Biochemist: Which surface of the target does this binder cover? The target is a DUF2321 domain-containing protein from a Planctomycetota bacterium, and the design is an 83-residue minibinder.

Target sequence: MAEYDVAQICPNRHVANDMHIDFPEFNKDFCEKCGEKTITQCPSCEKPIRGRLRESMSLSKFEPPAFCRFCGKVFPWTERKIIAAFELARLSQFAPKNSYF

Starting binder: NNEYDPEAIDALKKELETAMIEVQRLIDEARAKGKLKKASKLGATFRRHKRNLIATIKAGKASKTVLRTFLGMFQELITLLKQ

The two are predicted to dock like this:
Amino acid sequence: MAEYDVAQICPNRHVANDMHIDFPEFNKDFCEKCGEKTITQCPSCEKPIRGRLRESMSLSKFEPPAFCRFCGKVFPWTERKIIAAFELARLSQFAPKNSYF
Amino acid sequence: NNEYDPEAIDALKKELETAMIEVQRLIDEARAKGKLKKASKLGATFRRHKRNLIATIKAGKASKTVLRTFLGMFQELITLLKQ
Repeated sequence: MAEYDVAQICPNRHVANDMHIDFPEFNKDFCEKCGEKTITQCPSCEKPIRGRLRESMSLSKFEPPAFCRFCGKVFPWTERKIIAAFELARLSQFAPKNSYF
Repeated sequence: NNEYDPEAIDALKKELETAMIEVQRLIDEARAKGKLKKASKLGATFRRHKRNLIATIKAGKASKTVLRTFLGMFQELITLLKQ
């Protein structure tokens, strides 16, 4: 059994289930908050998205990772955040010089 | 009496974390002292209560009353493990 569970997250960074393997009854194929399809694997390399540490006693909120620990590419919710930040800067005339995409 | 007061819920969750850490420590101690039946029996009970607590939180049903009930169950395990 792997040390970490698998996280199920929508592209808008809403966590459907941080324990996708151990608590499958709480899995949601679609986000209850925004309706988008959830993912459990990195879209670039298909490795599992790291979930909660299985033996943890912590009851704190799970925080989605920003990028894949295996391939280093940003996850969709990080990509969307960066795109939104560039669009806001463009509208305010303080556009950044670089894009992560 | 607000059963979902966020500050009270956070405080109870911290108490639960502390209690669960102590339960696990006492289970490990009992096993190291050769009390294998006690460690196995109370360990299984602990894992069942922890799983039910996590499921209750995920279901959105973790009111103050419910969390205090779980806290009492972990405190009872601590008492049993110290006997």

Structural biologist: Mostly loops, in two stretches. One runs from target Arg54 to Ser60 and presents Met57 and Leu59 to the binder's first two helices. The other includes target Asn17, Asp18, Met19, Asp22 and Phe23, with Glu25 and Phe26 on an adjoining helix, and meets the binder's second helix. All the structures and shifts in binding here are computed, not measured.

Biochemist: What does serine in place of binder Lys58 do?

Structural biologist: Predicted affinity decreases sharply, so the starting design remains our baseline, the best so far. This lysine, on the second helix, hydrogen-bonds to target Asn17, forms a salt bridge with Asp18 and lies against Met19, Phe23 and Phe26. With serine, no reliable binding arrangement emerges, plausibly because both the charge and the long hydrocarbon stem are gone.

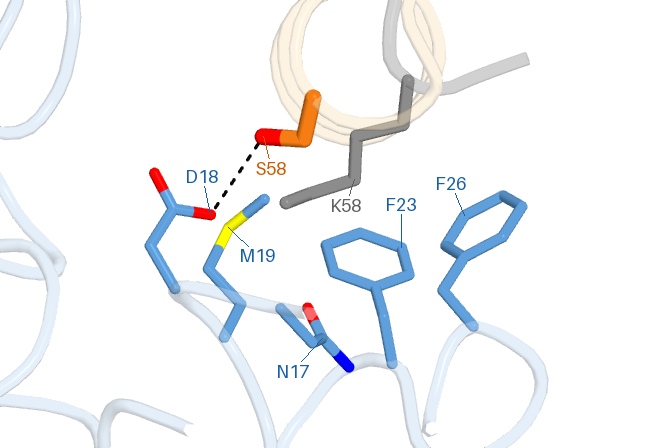
Serine (orange) in place of binder Lys58 (gray), with target Asn17, Asp18, Met19, Phe23 and Phe26 in blue. In every panel, a dashed line is a polar contact in that particular model; a bond that most other predictions lack is treated as absent in the text.

Biochemist: And glutamine in place of Lys58?

Structural biologist: That also ranks far lower, and the binder cannot be placed with confidence. Glutamine is longer than serine and can form hydrogen bonds, but it has no charge to pair with target Asp18. Polarity alone seems insufficient here.

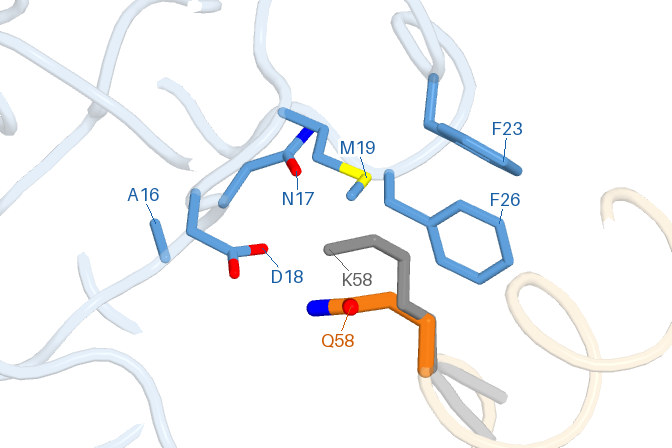
Glutamine in place of binder Lys58, overlaid on the baseline pose near target Asn17, Asp18, Met19, Phe23 and Phe26.

Biochemist: On the first helix, what about phenylalanine in place of Leu16?

Structural biologist: It is expected to reduce affinity greatly. Binder Leu16 nestles against target Leu59, whereas the phenylalanine candidate has no dependable pose. Both side chains are hydrophobic, so I suspect the larger, rigid ring fits poorly.

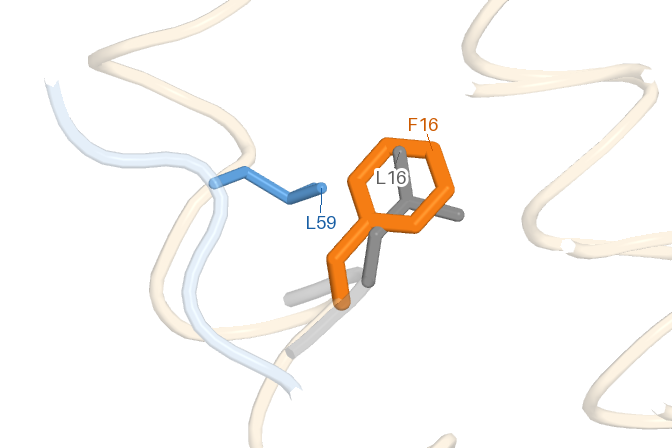
Phenylalanine in place of binder Leu16, overlaid on the baseline pose beside target Leu59.

Biochemist: How does lysine in place of Arg48 fare?

Structural biologist: Predicted affinity increases, and this candidate becomes the baseline. The change keeps a positive charge on the second helix, but neither residue makes steady contact with the target, so the contacts don't explain the gain.

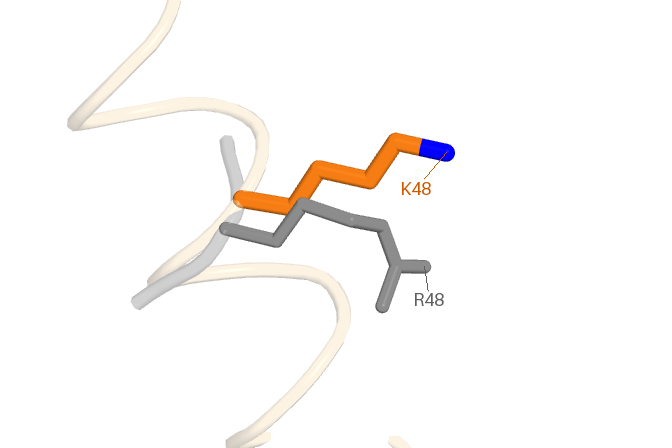
Lysine in place of binder Arg48, with no target residue near enough to show.

Biochemist: Suppose we have glutamate in place of Asp10 and lysine in place of Arg47.

Structural biologist: The pair ranks higher, and both changes join Lys48 in the baseline. Each preserves charge, one on the first helix and one on the second. Neither position engages the target consistently before or after, leaving the cause and each change's share unclear.

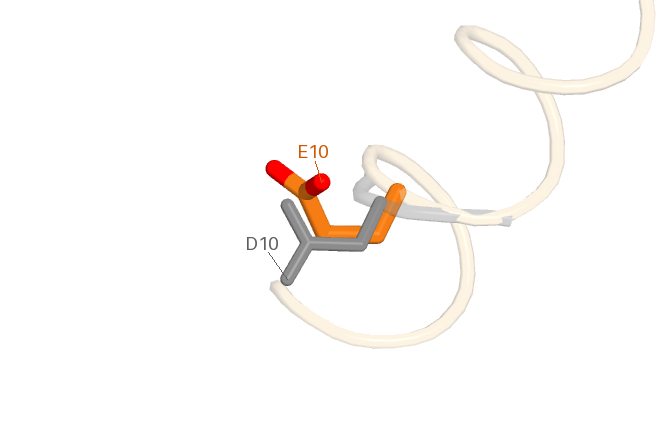
Glutamate in place of binder Asp10, with no target residue close enough to draw.

Biochemist: What about valine in place of Ile21, with proline in place of Arg51?

Structural biologist: Predicted affinity decreases steeply. In the baseline, binder Ile21 touches target Met57, while binder Arg51 hydrogen-bonds to the backbone of target Asp22, rests on Phe23 and forms a salt bridge with Glu25. The candidate has no convincing docked arrangement. Proline could distort the second helix as well as remove those contacts, but the shorter valine may contribute too.

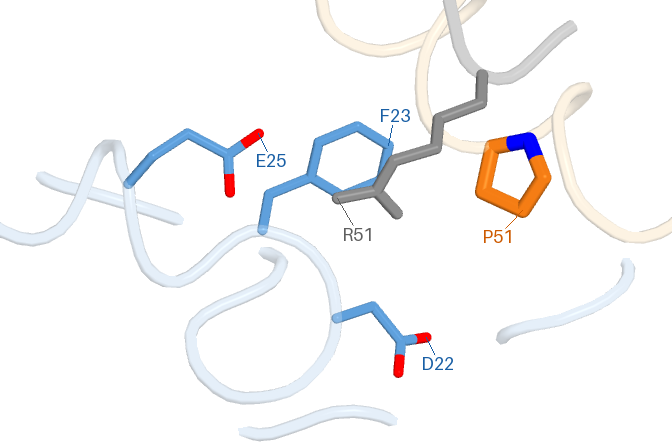
Proline in place of binder Arg51, overlaid on the baseline pose with target Asp22, Phe23 and Glu25.

Biochemist: And arginine in place of Glu17, with leucine in place of Gln24?

Structural biologist: This candidate ranks far below the baseline, and its placement is uncertain. On the first helix, Glu17 lies against target Ser58 and Leu59 and hydrogen-bonds to the Leu59 backbone, while binder Gln24 meets target Met57. Arginine reverses the charge and probably cannot keep that bond, though its effect can't be separated from leucine's.

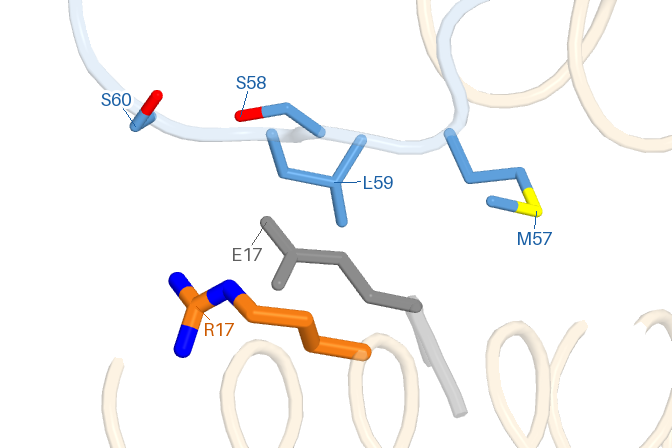
Arginine in place of binder Glu17, with target Met57, Ser58, Leu59 and Ser60.

Biochemist: What happens with tyrosine in place of Lys58 and glutamate in place of Ala59?

Structural biologist: Together they are expected to reduce affinity. Tyrosine keeps contact with target Phe26 and hydrogen-bonds to Lys28 and the backbones of Ala16 and Phe26. It gives up the salt bridge to target Asp18, the bond to Asn17 and the packing against Met19 and Phe23. Glutamate touches target Phe26, as alanine does. The new bonds may not repay the losses, or the added negative charge may be costly.

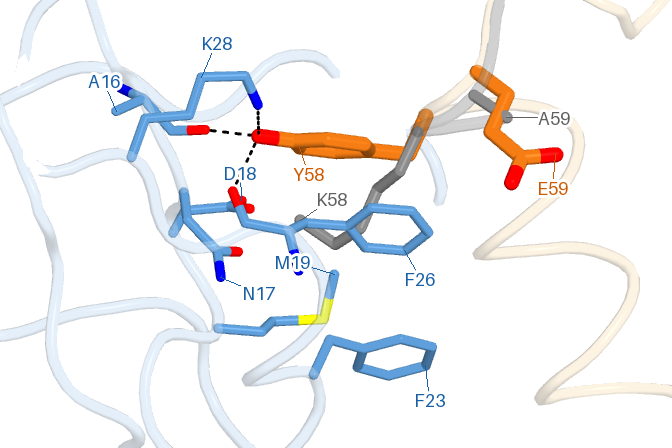
Tyrosine in place of binder Lys58 and glutamate in place of Ala59, with target residues including Ala16, Asp18, Phe26 and Lys28.

Biochemist: How about tyrosine in place of Arg51?

Structural biologist: Predicted affinity is about the same, so the baseline keeps arginine. Tyrosine still rests on target Phe23, exchanges the Glu25 salt bridge for a hydrogen bond and loses the bond to the Asp22 backbone. A positive charge therefore seems dispensable here.

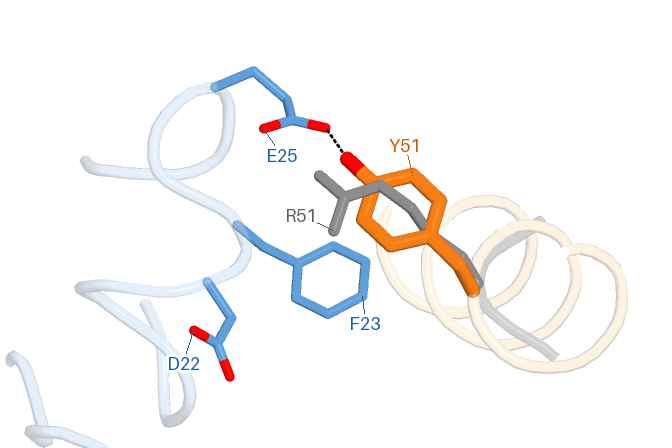
Tyrosine in place of binder Arg51, with target Asp22, Phe23 and Glu25.

Biochemist: What comes of alanine in place of Leu53, plus tryptophan in place of Ala59?

Structural biologist: A large decrease in predicted affinity, with no trustworthy pose. In the baseline, these second-helix residues touch target Leu59 and Phe26, respectively. Shrinking the leucine could leave a hollow, and tryptophan could crowd the target's ring. Either or both may be responsible.

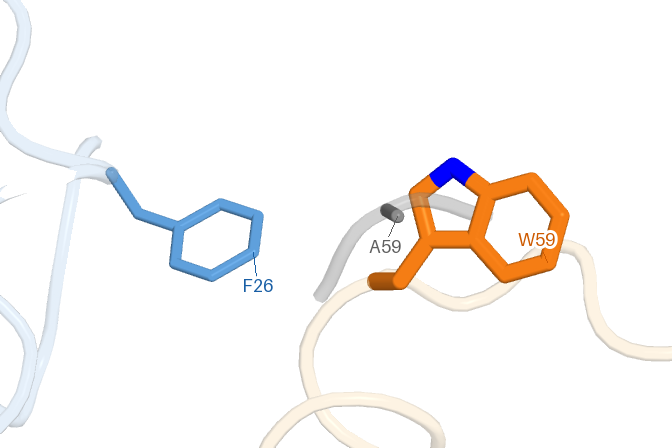
Tryptophan in place of binder Ala59, overlaid on the baseline pose beside target Phe26.

Biochemist: And methionine in place of Gln24, with glutamate in place of Lys61?

Structural biologist: That combination is expected to enhance affinity, and both changes enter the baseline. Like glutamine, the new methionine lies against target Met57, and its flexible, nonpolar chain may suit that neighbor better. Binder position 61 is in a loop and has no lasting target contact either way, but its charge reversal could still contribute.

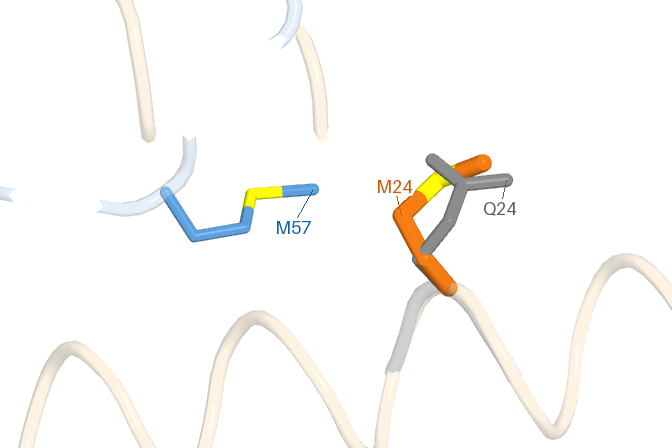
Methionine in place of binder Gln24, beside target Met57.

Biochemist: What does serine in place of Lys13 do?

Structural biologist: It ranks lower. This first-helix lysine leans against target Leu59, which serine hardly reaches. Lysine's hydrocarbon stem probably supplies useful packing.

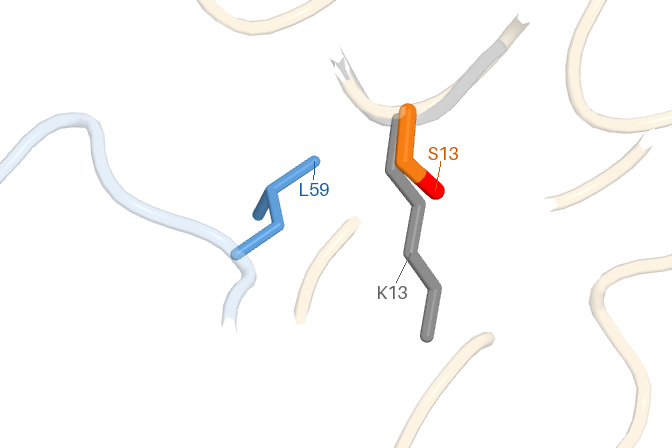
Serine in place of binder Lys13, beside target Leu59.

Biochemist: And aspartate in place of Lys50?

Structural biologist: Predicted affinity decreases greatly. From the second helix, Lys50 hydrogen-bonds to the backbone of target Ser56 and lies along Met57. With aspartate, the binding geometry is unresolved. A short, negative side chain is presumably a poor partner for backbone oxygens and offers the methionine little surface.

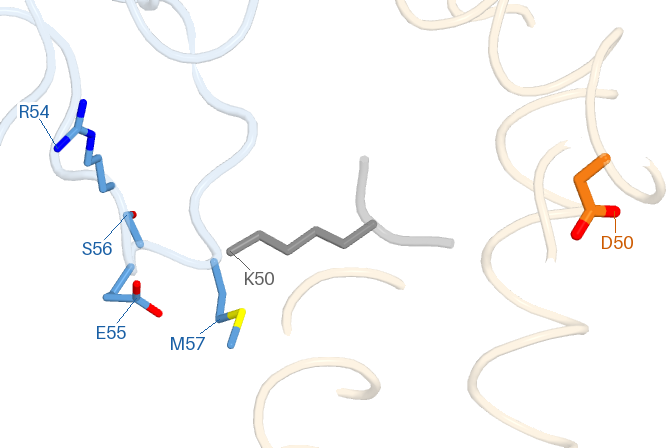
Aspartate in place of binder Lys50, overlaid on the baseline pose with target Arg54, Glu55, Ser56 and Met57.

Biochemist: Where does tyrosine in place of Glu17, with leucine in place of Lys58, rank?

Structural biologist: Far lower, with no well-defined complex. Leucine is hydrophobic but cannot reproduce lysine's bonds to target Asn17 and Asp18, and tyrosine may disrupt the bond to the target's Leu59 backbone. That fits the earlier losses involving these positions, without isolating either change.

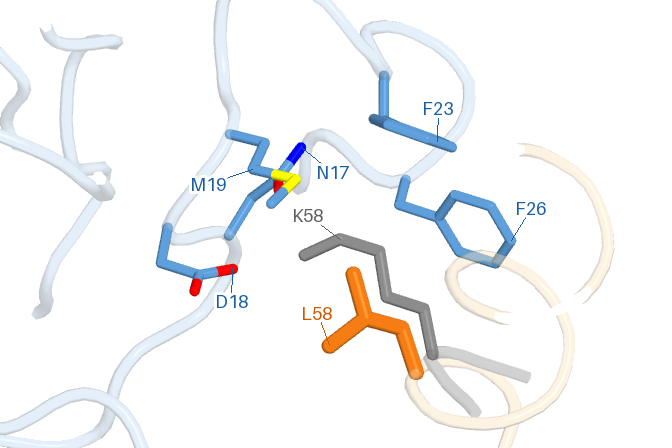
Leucine in place of binder Lys58, overlaid on the baseline pose with target Asn17, Asp18, Met19, Phe23 and Phe26.

Biochemist: What about glutamate in place of Ile21 and arginine in place of Lys50?

Structural biologist: The candidate ranks about level with the baseline and isn't kept. Glutamate retains isoleucine's contact with target Met57. Arginine preserves lysine's contacts with target Ser56 and Met57 and adds a hydrogen bond to the Arg54 backbone. From this pair alone, both changes could be neutral, or they could cancel.

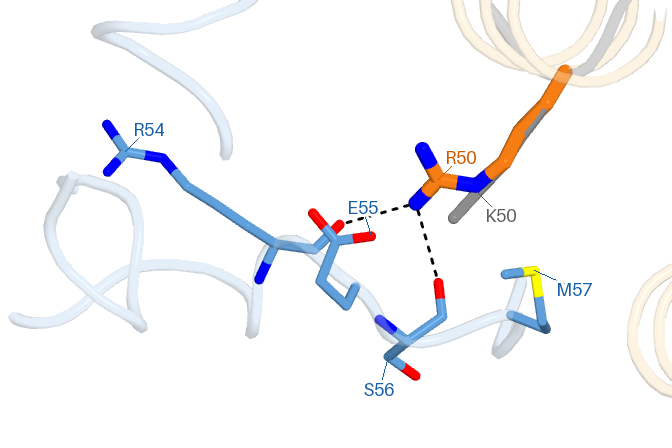
Arginine in place of binder Lys50 in the paired candidate, with target Arg54, Glu55, Ser56 and Met57.

Biochemist: And arginine in place of Lys50 by itself?

Structural biologist: Predicted affinity is again essentially unchanged, and lysine stays. The same extra bond to target Arg54 appears, so an added hydrogen bond need not bring a gain. The comparison also suggests that binder position 21 tolerates glutamate, at least alongside this arginine.

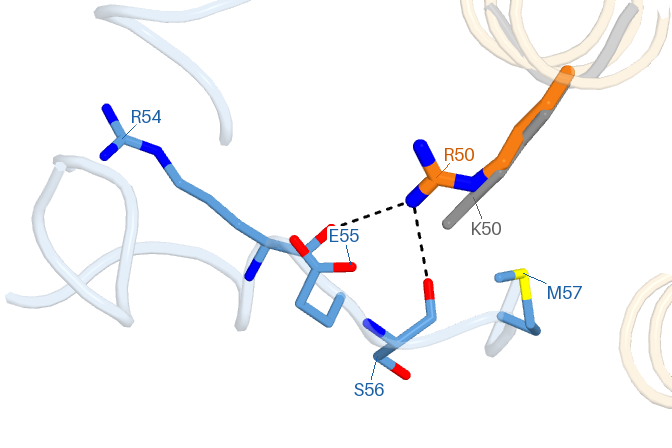
Arginine in place of binder Lys50 alone, with target Arg54, Glu55, Ser56 and Met57.

Biochemist: Which design comes out best overall?

Structural biologist: The baseline carrying Glu10, Met24, Lys47, Lys48 and Glu61. It ranks far higher than the start, with a confidently predicted interface, although Met24 is its only new residue in steady contact with the target.

Its sequence is: NNEYDPEAIEALKKELETAMIEVMRLIDEARAKGKLKKASKLGATFKKHKRNLIATIKAGEASKTVLRTFLGMFQELITLLKQ

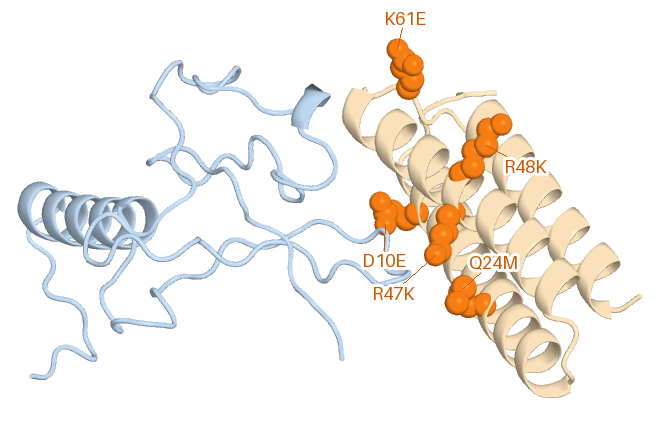
The whole final complex, with the target pale blue, the binder pale orange and side chains that differ from the start as orange spheres.

Biochemist: So what does this target want from a binder?

Structural biologist: The predictions favor a largely nonpolar cradle for target Met57 and Leu59. Binder Leu16, Met20, Leu53, Ile57 and the long Lys13 surround the leucine, while Met20, Ile21, Met24 and Phe46 meet the methionine. That loop's backbone appears to suit a hydrogen-bond acceptor, glutamate, at binder position 17 and a long, positive donor, lysine or arginine, at 50.

On the other stretch, they favor lysine at binder position 58, combining charge for target Asp18 with packing against Met19, Phe23 and Phe26. Binder Ile54, Ala55 and Ala59 also cover that patch, and either arginine or tyrosine serves at 51. They argue against replacing binder Lys58, or putting phenylalanine at 16, serine at 13 or aspartate at 50. Replacing Glu17 also looks risky, as do proline at 51, alanine at 53 and tryptophan or glutamate at 59, though that evidence comes only from paired changes.